Researcher: The target is the Rieske iron-sulfur subunit of the cytochrome bc1 complex from Actinomycetes: MGLGLLAACSTGGDGGPRATPGGPLVALADVPVGGSVAVTTAAGDRIVVAQPTAGRVVAFSAICTHMRCTVAPDGELLRCPCHGSVFEAATGAVVDGPATEPLRAHPVRVEGDGVVEAST

The starting binder is a nanobody, numbered sequentially along its chain: DVQLQESGGGLVQAGGSLRLSCAASGSISSFRLTGWWRQAPGKEREFVARILKDGDTFLADSVKGRFTISIDSAENTLALQMNRLKPEDTAVYYCFAYNGKRYWGQGTQVTVSS

The two are predicted to dock like this:
């Protein structure tokens, strides 16, 4: 049960709350449909988890491909705070530069009520 | 389907100014973001400037302090004010809009002579 992780006491800096080892990355219900949420994996990887349509999840490294700043969710987009690159949350594709390369995929899947890293 | 039409290109001496405009067949302010890209001969298209629906703007380092991007809601146009132009600014300038799909104008030539 991840409701206790809604406390705002994260000290992870950029990116989202760190997942508990052995637990889900995030509750499926906490991922906006048509949007995304920032998560830090138990291993420390900064990622965004998107839900393009209800029940379908994808995730990408949150590390901007221009200068390695951490992107932040903004509805259906991801925005890099350093030089203003914009990505699609659903695909990791560049919408607007200066970045030219898509975000790296981070495989995930739905398991029960949560989103987990995929072992595929 | 959205159509974008650029205007305002031309020949200008270095140090001069030009103002580009982009008209959209729909409301320009309804797009999630709008902006300008440019392509010099033999080079890849490169980002110039962008304005988001919330009014937040961003300009490429190469044009900061010289170019300004704005939306004129009354005229329903996206504008790029280009000051202190350099020969390196010579390119075809394209209007760009995004609202789930990418839309491009046909481009307007800007030529800066030394």
């Amino acid at each position: 049960m991840g409701l206790g992780l809604l406390a705002a006491c994260s000290t992870g800096g950029d990116g989202g709350p760190r997942a508990t080892p052995g637990g889900p990355l995030v509750a499926l219900a906490d991922v906006p449909v048509g949007g995304s949420v920032a998560v830090t994996t138990a291993a420390g990887d900064r990622i965004v988890v998107a839900q393009p349509t209800a029940g379908r999840v994808v995730a990408f490294s949150a590390i901007c491909t221009h200068m390695r700043c951490t992107v932040a969710p903004d509805g259906e987009l991801l925005r890099c705070p350093c030089h203003g690159s914009v990505f699609e949350a659903a695909t990791g594709a560049v919408v607007d530069g200066p970045a030219t390369e898509p975000l790296r995929a981070h495989p995930v899947r739905v398991e029960g009520d949560g989103v987990v890293e995929a072992s595929t | 389907d959205v159509q974008l039409q650029e205007s305002g290109g031309g020949l200008v001496q270095a140090g001069g100014s030009l103002r580009l405009s982009c008209a959209a067949s729909g409301s320009i302010s309804s797009f999630r973001l709008t902006g300008w890209w440019r392509q010099a001969p033999g080079k890849e298209r490169e980002f110039v400037a962008r304005i988001l629906k919330d009014g937040d703007t961003f300009l490429a380092d190469s044009v900061k302090g010289r170019f300004t991007i704005s939306i004129d809601s009354a005229e329903n146009t996206l504008a790029l004010q280009m000051n202190r132009l350099k020969p390196e600014d010579t390119a075809v300038y394209y209007c760009f809009a995004y609202n789930g799909k990418r839309y491009w104008g046909q481009g307007t030539q800007v030529t800066v002579s030394s």

All structures and outcomes here are computed, and none is measured.

The first candidate makes binder edits R50Y, Y98L and R102K. On the target, R50 salt-bridges D96 and contacts G84 and V86, Y98 touches E88 and V95, and R102 hydrogen-bonds to V94's backbone. What happens?

Modeller: It is predicted to bind worse, with no reliable placement on the target. Losing the charge facing target D96 may contribute. The starting design remains the template.

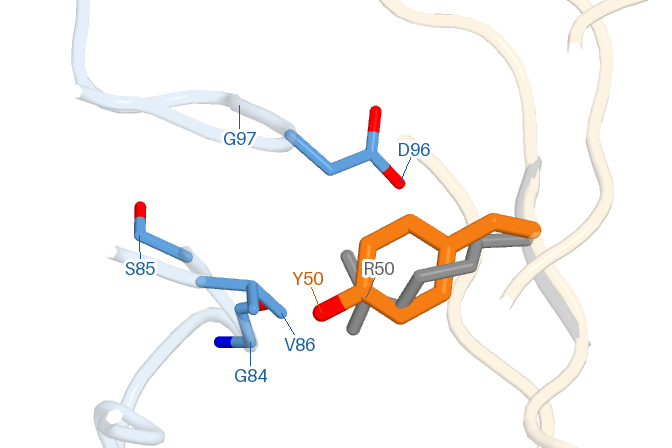
R50Y is overlaid on the earlier pose near target G84, V86 and D96, with the old side chain gray, the new orange and target residues blue. In every panel, a dashed line is a polar contact in that particular model; a bond that most other predictions lack is treated as absent in the text.

Researcher: What about L52F and K101Q? L52 rests against target R79, while K101 has no stable contact.

Modeller: The pair is computed to be strongly favorable and becomes the template. F52 reaches target V86 as well as R79, and binder R102 gains a backbone hydrogen bond with target V95. The larger ring may cover this patch better, though neither edit is tested alone.

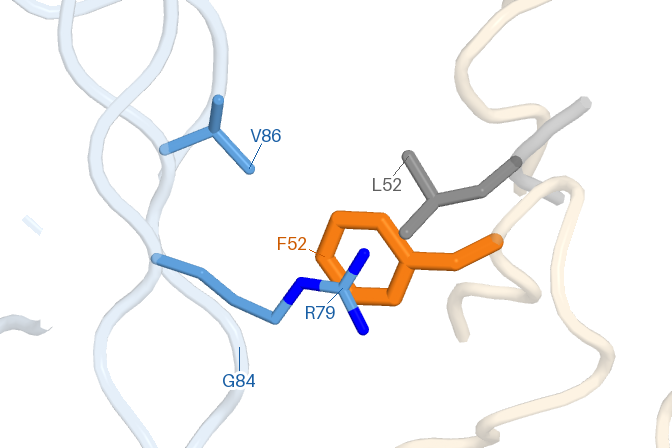
L52F is shown with target R79, G84 and V86.

Researcher: Next come F31L, K53S and R102Q. Only R102 steadily touches the target, at V94 and V95.

Modeller: Predicted binding is worse. Q102 keeps just the hydrogen bond to target V95's backbone, and binder L33 leaves target D96. Thinner contact there may matter, but the other edits could too.

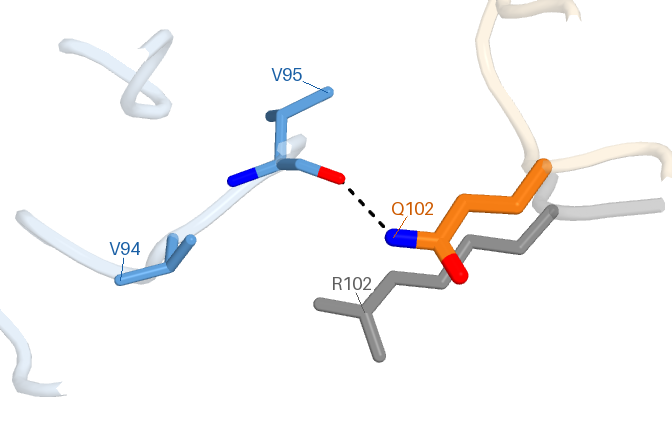
R102Q appears beside target V94 and V95.

Researcher: How do R32Y, F52Y and F58Y fare? In CDR1, R32 salt-bridges target D74 and E76. In CDR2, F52 covers target R79 and V86, and F58 lies along the target's P81–G84 stretch.

Modeller: They are computed to be highly unfavorable, and no convincing complex emerges. Tyrosine cannot replace R32's salt bridges, and the added hydroxyls may be awkward to bury.

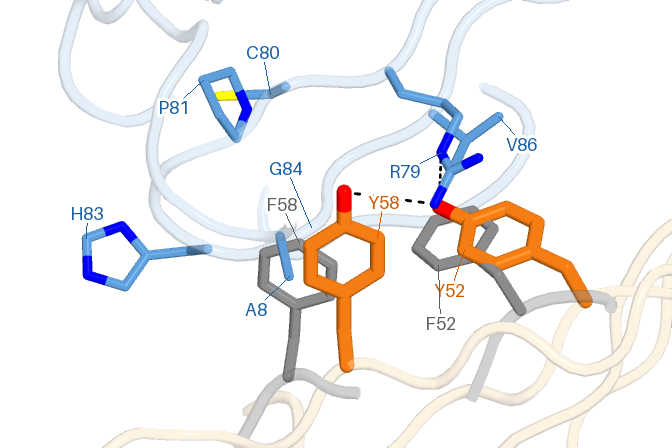
F58Y and F52Y are drawn with target R79, P81, H83, G84 and V86.

Researcher: And L33E, D56M and F96V? L33 touches target V86 and D96, D56 pairs with target R79, and binder F96 sits against target D96.

Modeller: This candidate is predicted to bind far worse, and its placement is uncertain. Plausibly, E33 repels target D96 while methionine removes a charge partner for target R79.

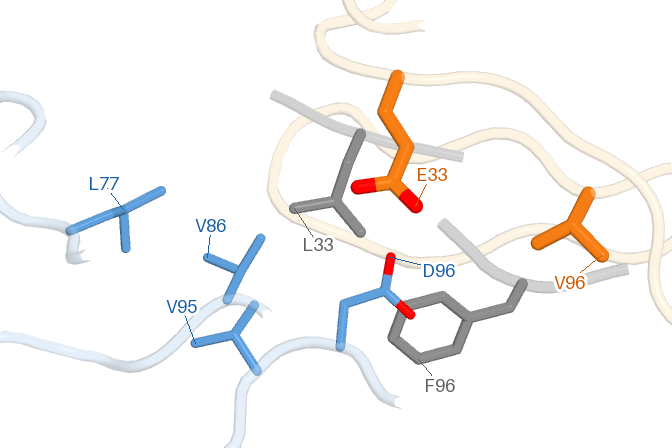
L33E and F96V are shown near target L77, V86, V95 and D96.

Researcher: Consider R50K, F52L and R102H. R50 pairs with target D96 and hydrogen-bonds to the G84 and G97 backbones. F52 touches target R79 and V86, and R102 touches target V94 and V95.

Modeller: The combination is predicted to bind better and is carried forward as the template. K50 preserves those polar contacts and also nestles against target G84. L52 keeps only target R79, H102 holds target V95, and binder D61 meets target H83. Lysine may fit this spot more neatly, but its contribution is not isolated.

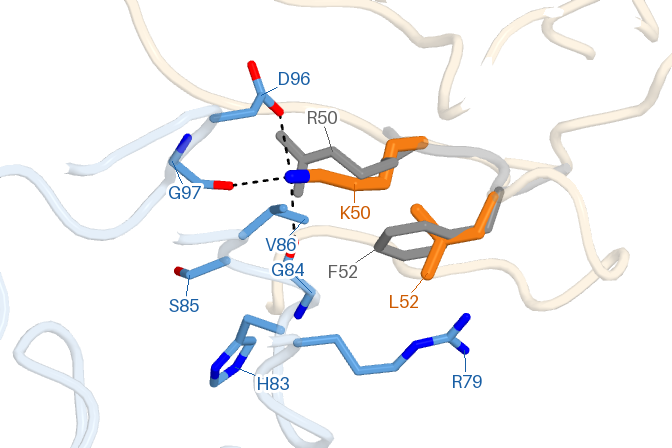
R50K and F52L appear with target R79, G84, V86, D96 and G97.

Researcher: What follows from L52Y and Y98H? L52 leans on target R79, and Y98 on target V95.

Modeller: The result is computed to be unfavorable. Y52 adds contact with target V86 and a hydrogen bond to target G84's backbone, and H98 retains target V95. However, binder D61 leaves target H83, and H102 loses its hydrogen bond to target V95. These mixed changes offer no clear explanation.

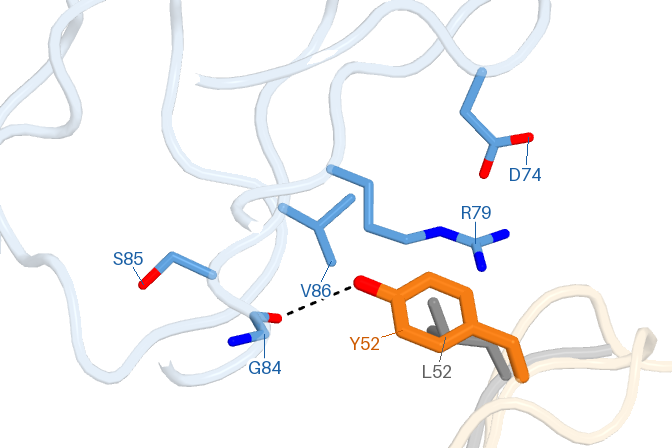
L52Y is drawn beside target R79, G84 and V86.

Researcher: Now L52N, L59M and F96L. L52 contacts target R79, L59 grazes target H83, and F96 meets target D96.

Modeller: Predicted binding is much worse, without a dependable pose. A small polar residue at 52 may cover the surface poorly, and losing the ring at binder 96 could add to the cost.

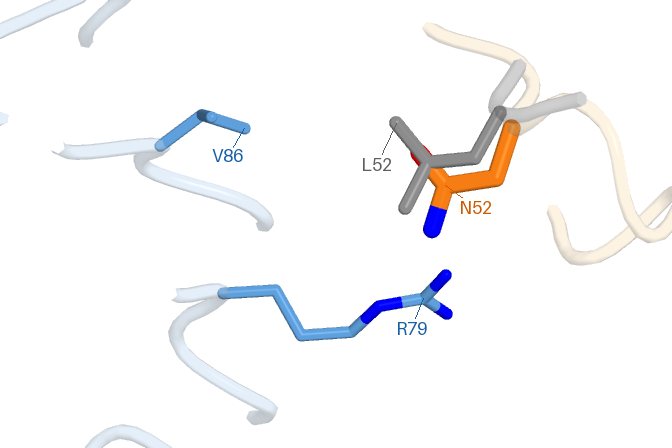
L52N is overlaid on the earlier pose with target R79 and V86.

Researcher: What of K50M, D54H and H102F? K50 engages target G84, D96 and G97, D54 salt-bridges target R79, and H102 hydrogen-bonds to target V95.

Modeller: Together they are computed to be very unfavorable, leaving the docking unresolved. Methionine resembles lysine in shape but lacks its charged, hydrogen-donating tip. With D54's charge also gone, weaker charge pairing is a likely cause.

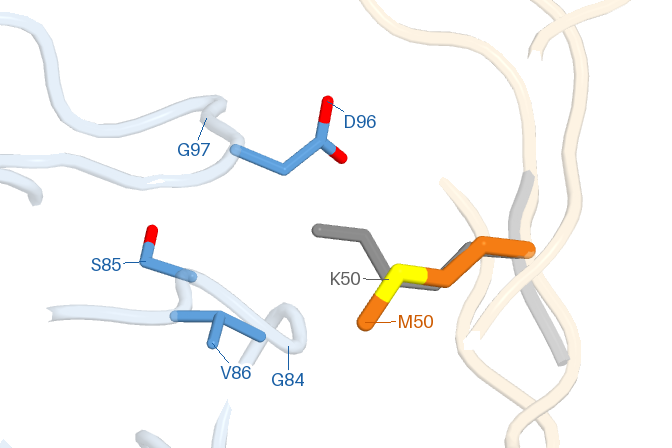
K50M is overlaid on the earlier pose near target G84, D96 and G97.

Researcher: Take F31L, R32K and F58A. F31 has no lasting contact, R32 engages target D74, E76 and L77, and F58 covers target P81, H83 and G84.

Modeller: This one is predicted to bind far worse. K32 keeps target E76 and L77 but trades D74 for E88, while A58 only brushes target G84. Both arginine's reach and the ring's broad surface may be missed.

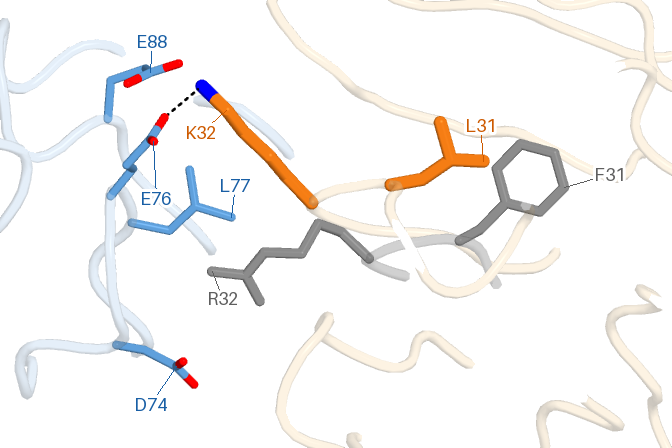
R32K and F31L are shown with target D74, E76, L77 and E88.

Researcher: And R32V, F58Q and L59I? R32 and F58 have those same contacts, and L59 skims target H83.

Modeller: The computed effect is strongly unfavorable, with no trustworthy pose. Valine cannot pair with the target's acids, and glutamine is probably a poor substitute for a flat ring.

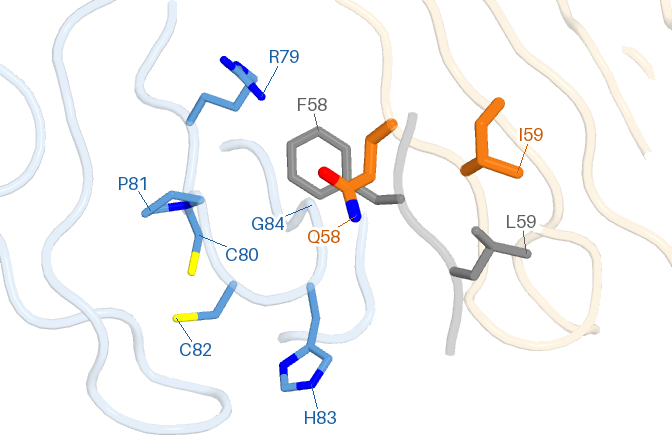
F58Q and L59I appear along target R79 through G84.

Researcher: Suppose R32 stays, and the edits are L52I and F58A, at the residues touching target R79 and the P81–G84 stretch respectively?

Modeller: Binding is again predicted to be far worse. I52 still touches target R79, but A58 makes no stable contact. That points toward the missing ring, although isoleucine's branching could also hurt.

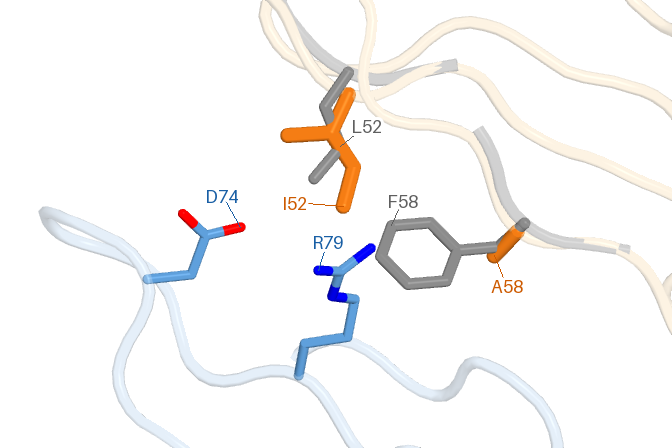
F58A and L52I are shown near target D74 and R79, with the old binder overlaid on the new pose.

Researcher: How about F31L, L52M and H102R? F31 lacks a steady partner, L52 meets target R79, and H102 holds target V95.

Modeller: Predicted binding is essentially unchanged, so the template stays. M52 spans target R79 and V86, while R102 only grazes target V94 and V95. Small gains and losses may cancel.

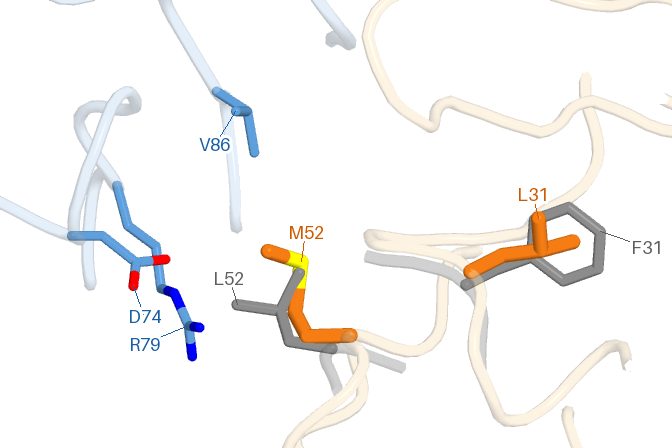
L52M and F31L are drawn with target D74, R79 and V86.

Researcher: Next are L52I, D56N and F58G. L52 and D56 both engage target R79, and F58 covers target P81, H83 and G84.

Modeller: These are computed to be very unfavorable. I52 touches target D74 and R79, N56 scarcely reaches target D74, and G58 has no steady contact. Both salt bridges to target R79 disappear, as does binder R32's to target D74. Removing the ring and a charge together probably loosens neighboring contacts.

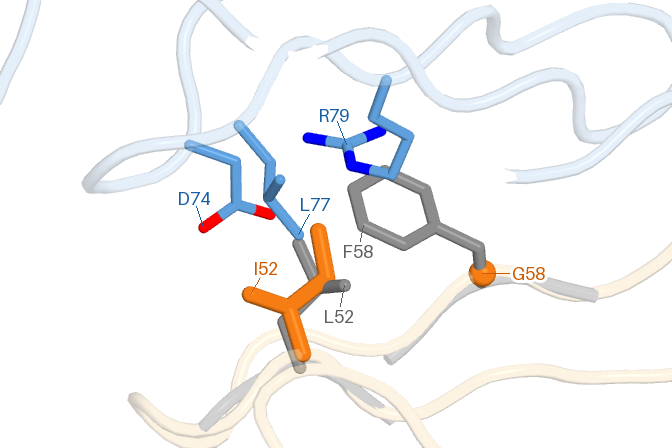
F58G and L52I appear near target D74, L77 and R79, with the old binder overlaid on the new pose.

Researcher: What do L52F, L59N and Y98V do? L52 contacts target R79, L59 brushes target H83, and Y98 rests on target V95.

Modeller: The candidate is predicted to bind better and becomes the template. F52 covers target R79, G84 and V86, and binder F58 also reaches R79. N59 and V98 keep their predecessors' contacts, while binder H102 leaves target V95. Broader packing by phenylalanine may help, though the accompanying edits could share the credit.

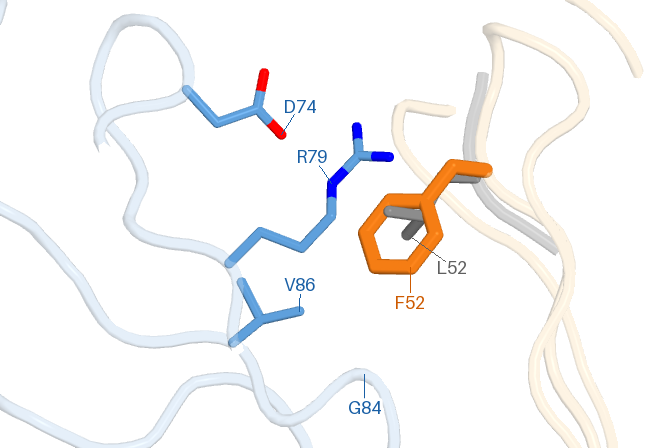
L52F is shown among target D74, R79, G84 and V86.

Researcher: And F52Y with D56N? F52 covers that patch, and D56 salt-bridges target R79.

Modeller: The pair is predicted to bind much worse. The binder shifts, with Y52 hydrogen-bonding to target D96 and N56 lacking steady contact. Binder R32 abandons target D74 and E76 for D96. The new hydroxyl, the lost charge or both may unsettle the earlier arrangement.

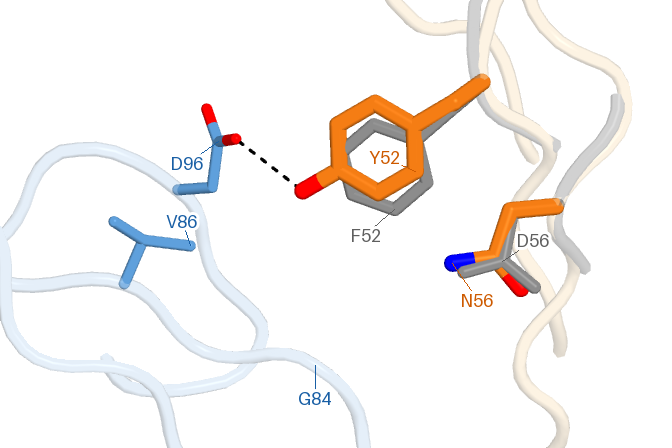
F52Y and D56N appear with target G84, V86 and D96, with the old binder overlaid on the new pose.

Researcher: Which design comes out best overall?

Modeller: The template carrying R50K, L52F, L59N, Y98V, K101Q and R102H has a confidently modelled interface and is predicted to bind far better than the start: DVQLQESGGGLVQAGGSLRLSCAASGSISSFRLTGWWRQAPGKEREFVAKIFKDGDTFNADSVKGRFTISIDSAENTLALQMNRLKPEDTAVYYCFAVNGQHYWGQGTQVTVSS

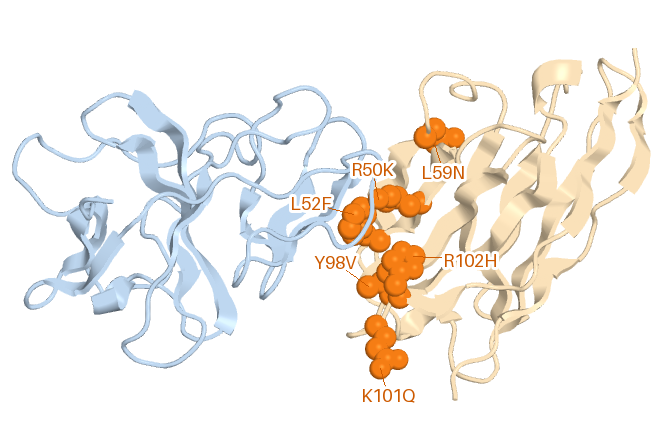
The final complex shows the target in pale blue and the binder in pale orange, with side chains that differ from the start as orange spheres.

Researcher: What does this target want from a binder?

Modeller: The predictions favor matched charges around aromatic packing. Binder R32 pairs with target D74 and E76, a positive residue at 50, here lysine, meets target D96, and binder D54 and D56 pair with target R79. Phenylalanine at binder 58 covers the target's P81–G84 stretch. Binder 52 suits a hydrophobic side chain, with phenylalanine in the best design and leucine or methionine tolerated. Binder W37, F47, F96, V98 and H102 complete the interface along the target's V95–P98 loop.

The edits come in groups, so individual effects are inferred. Still, the predictions disfavor every candidate that removes the charge at binder 32, 50, 54 or 56, replaces F58 or F96, or puts tyrosine or asparagine at 52.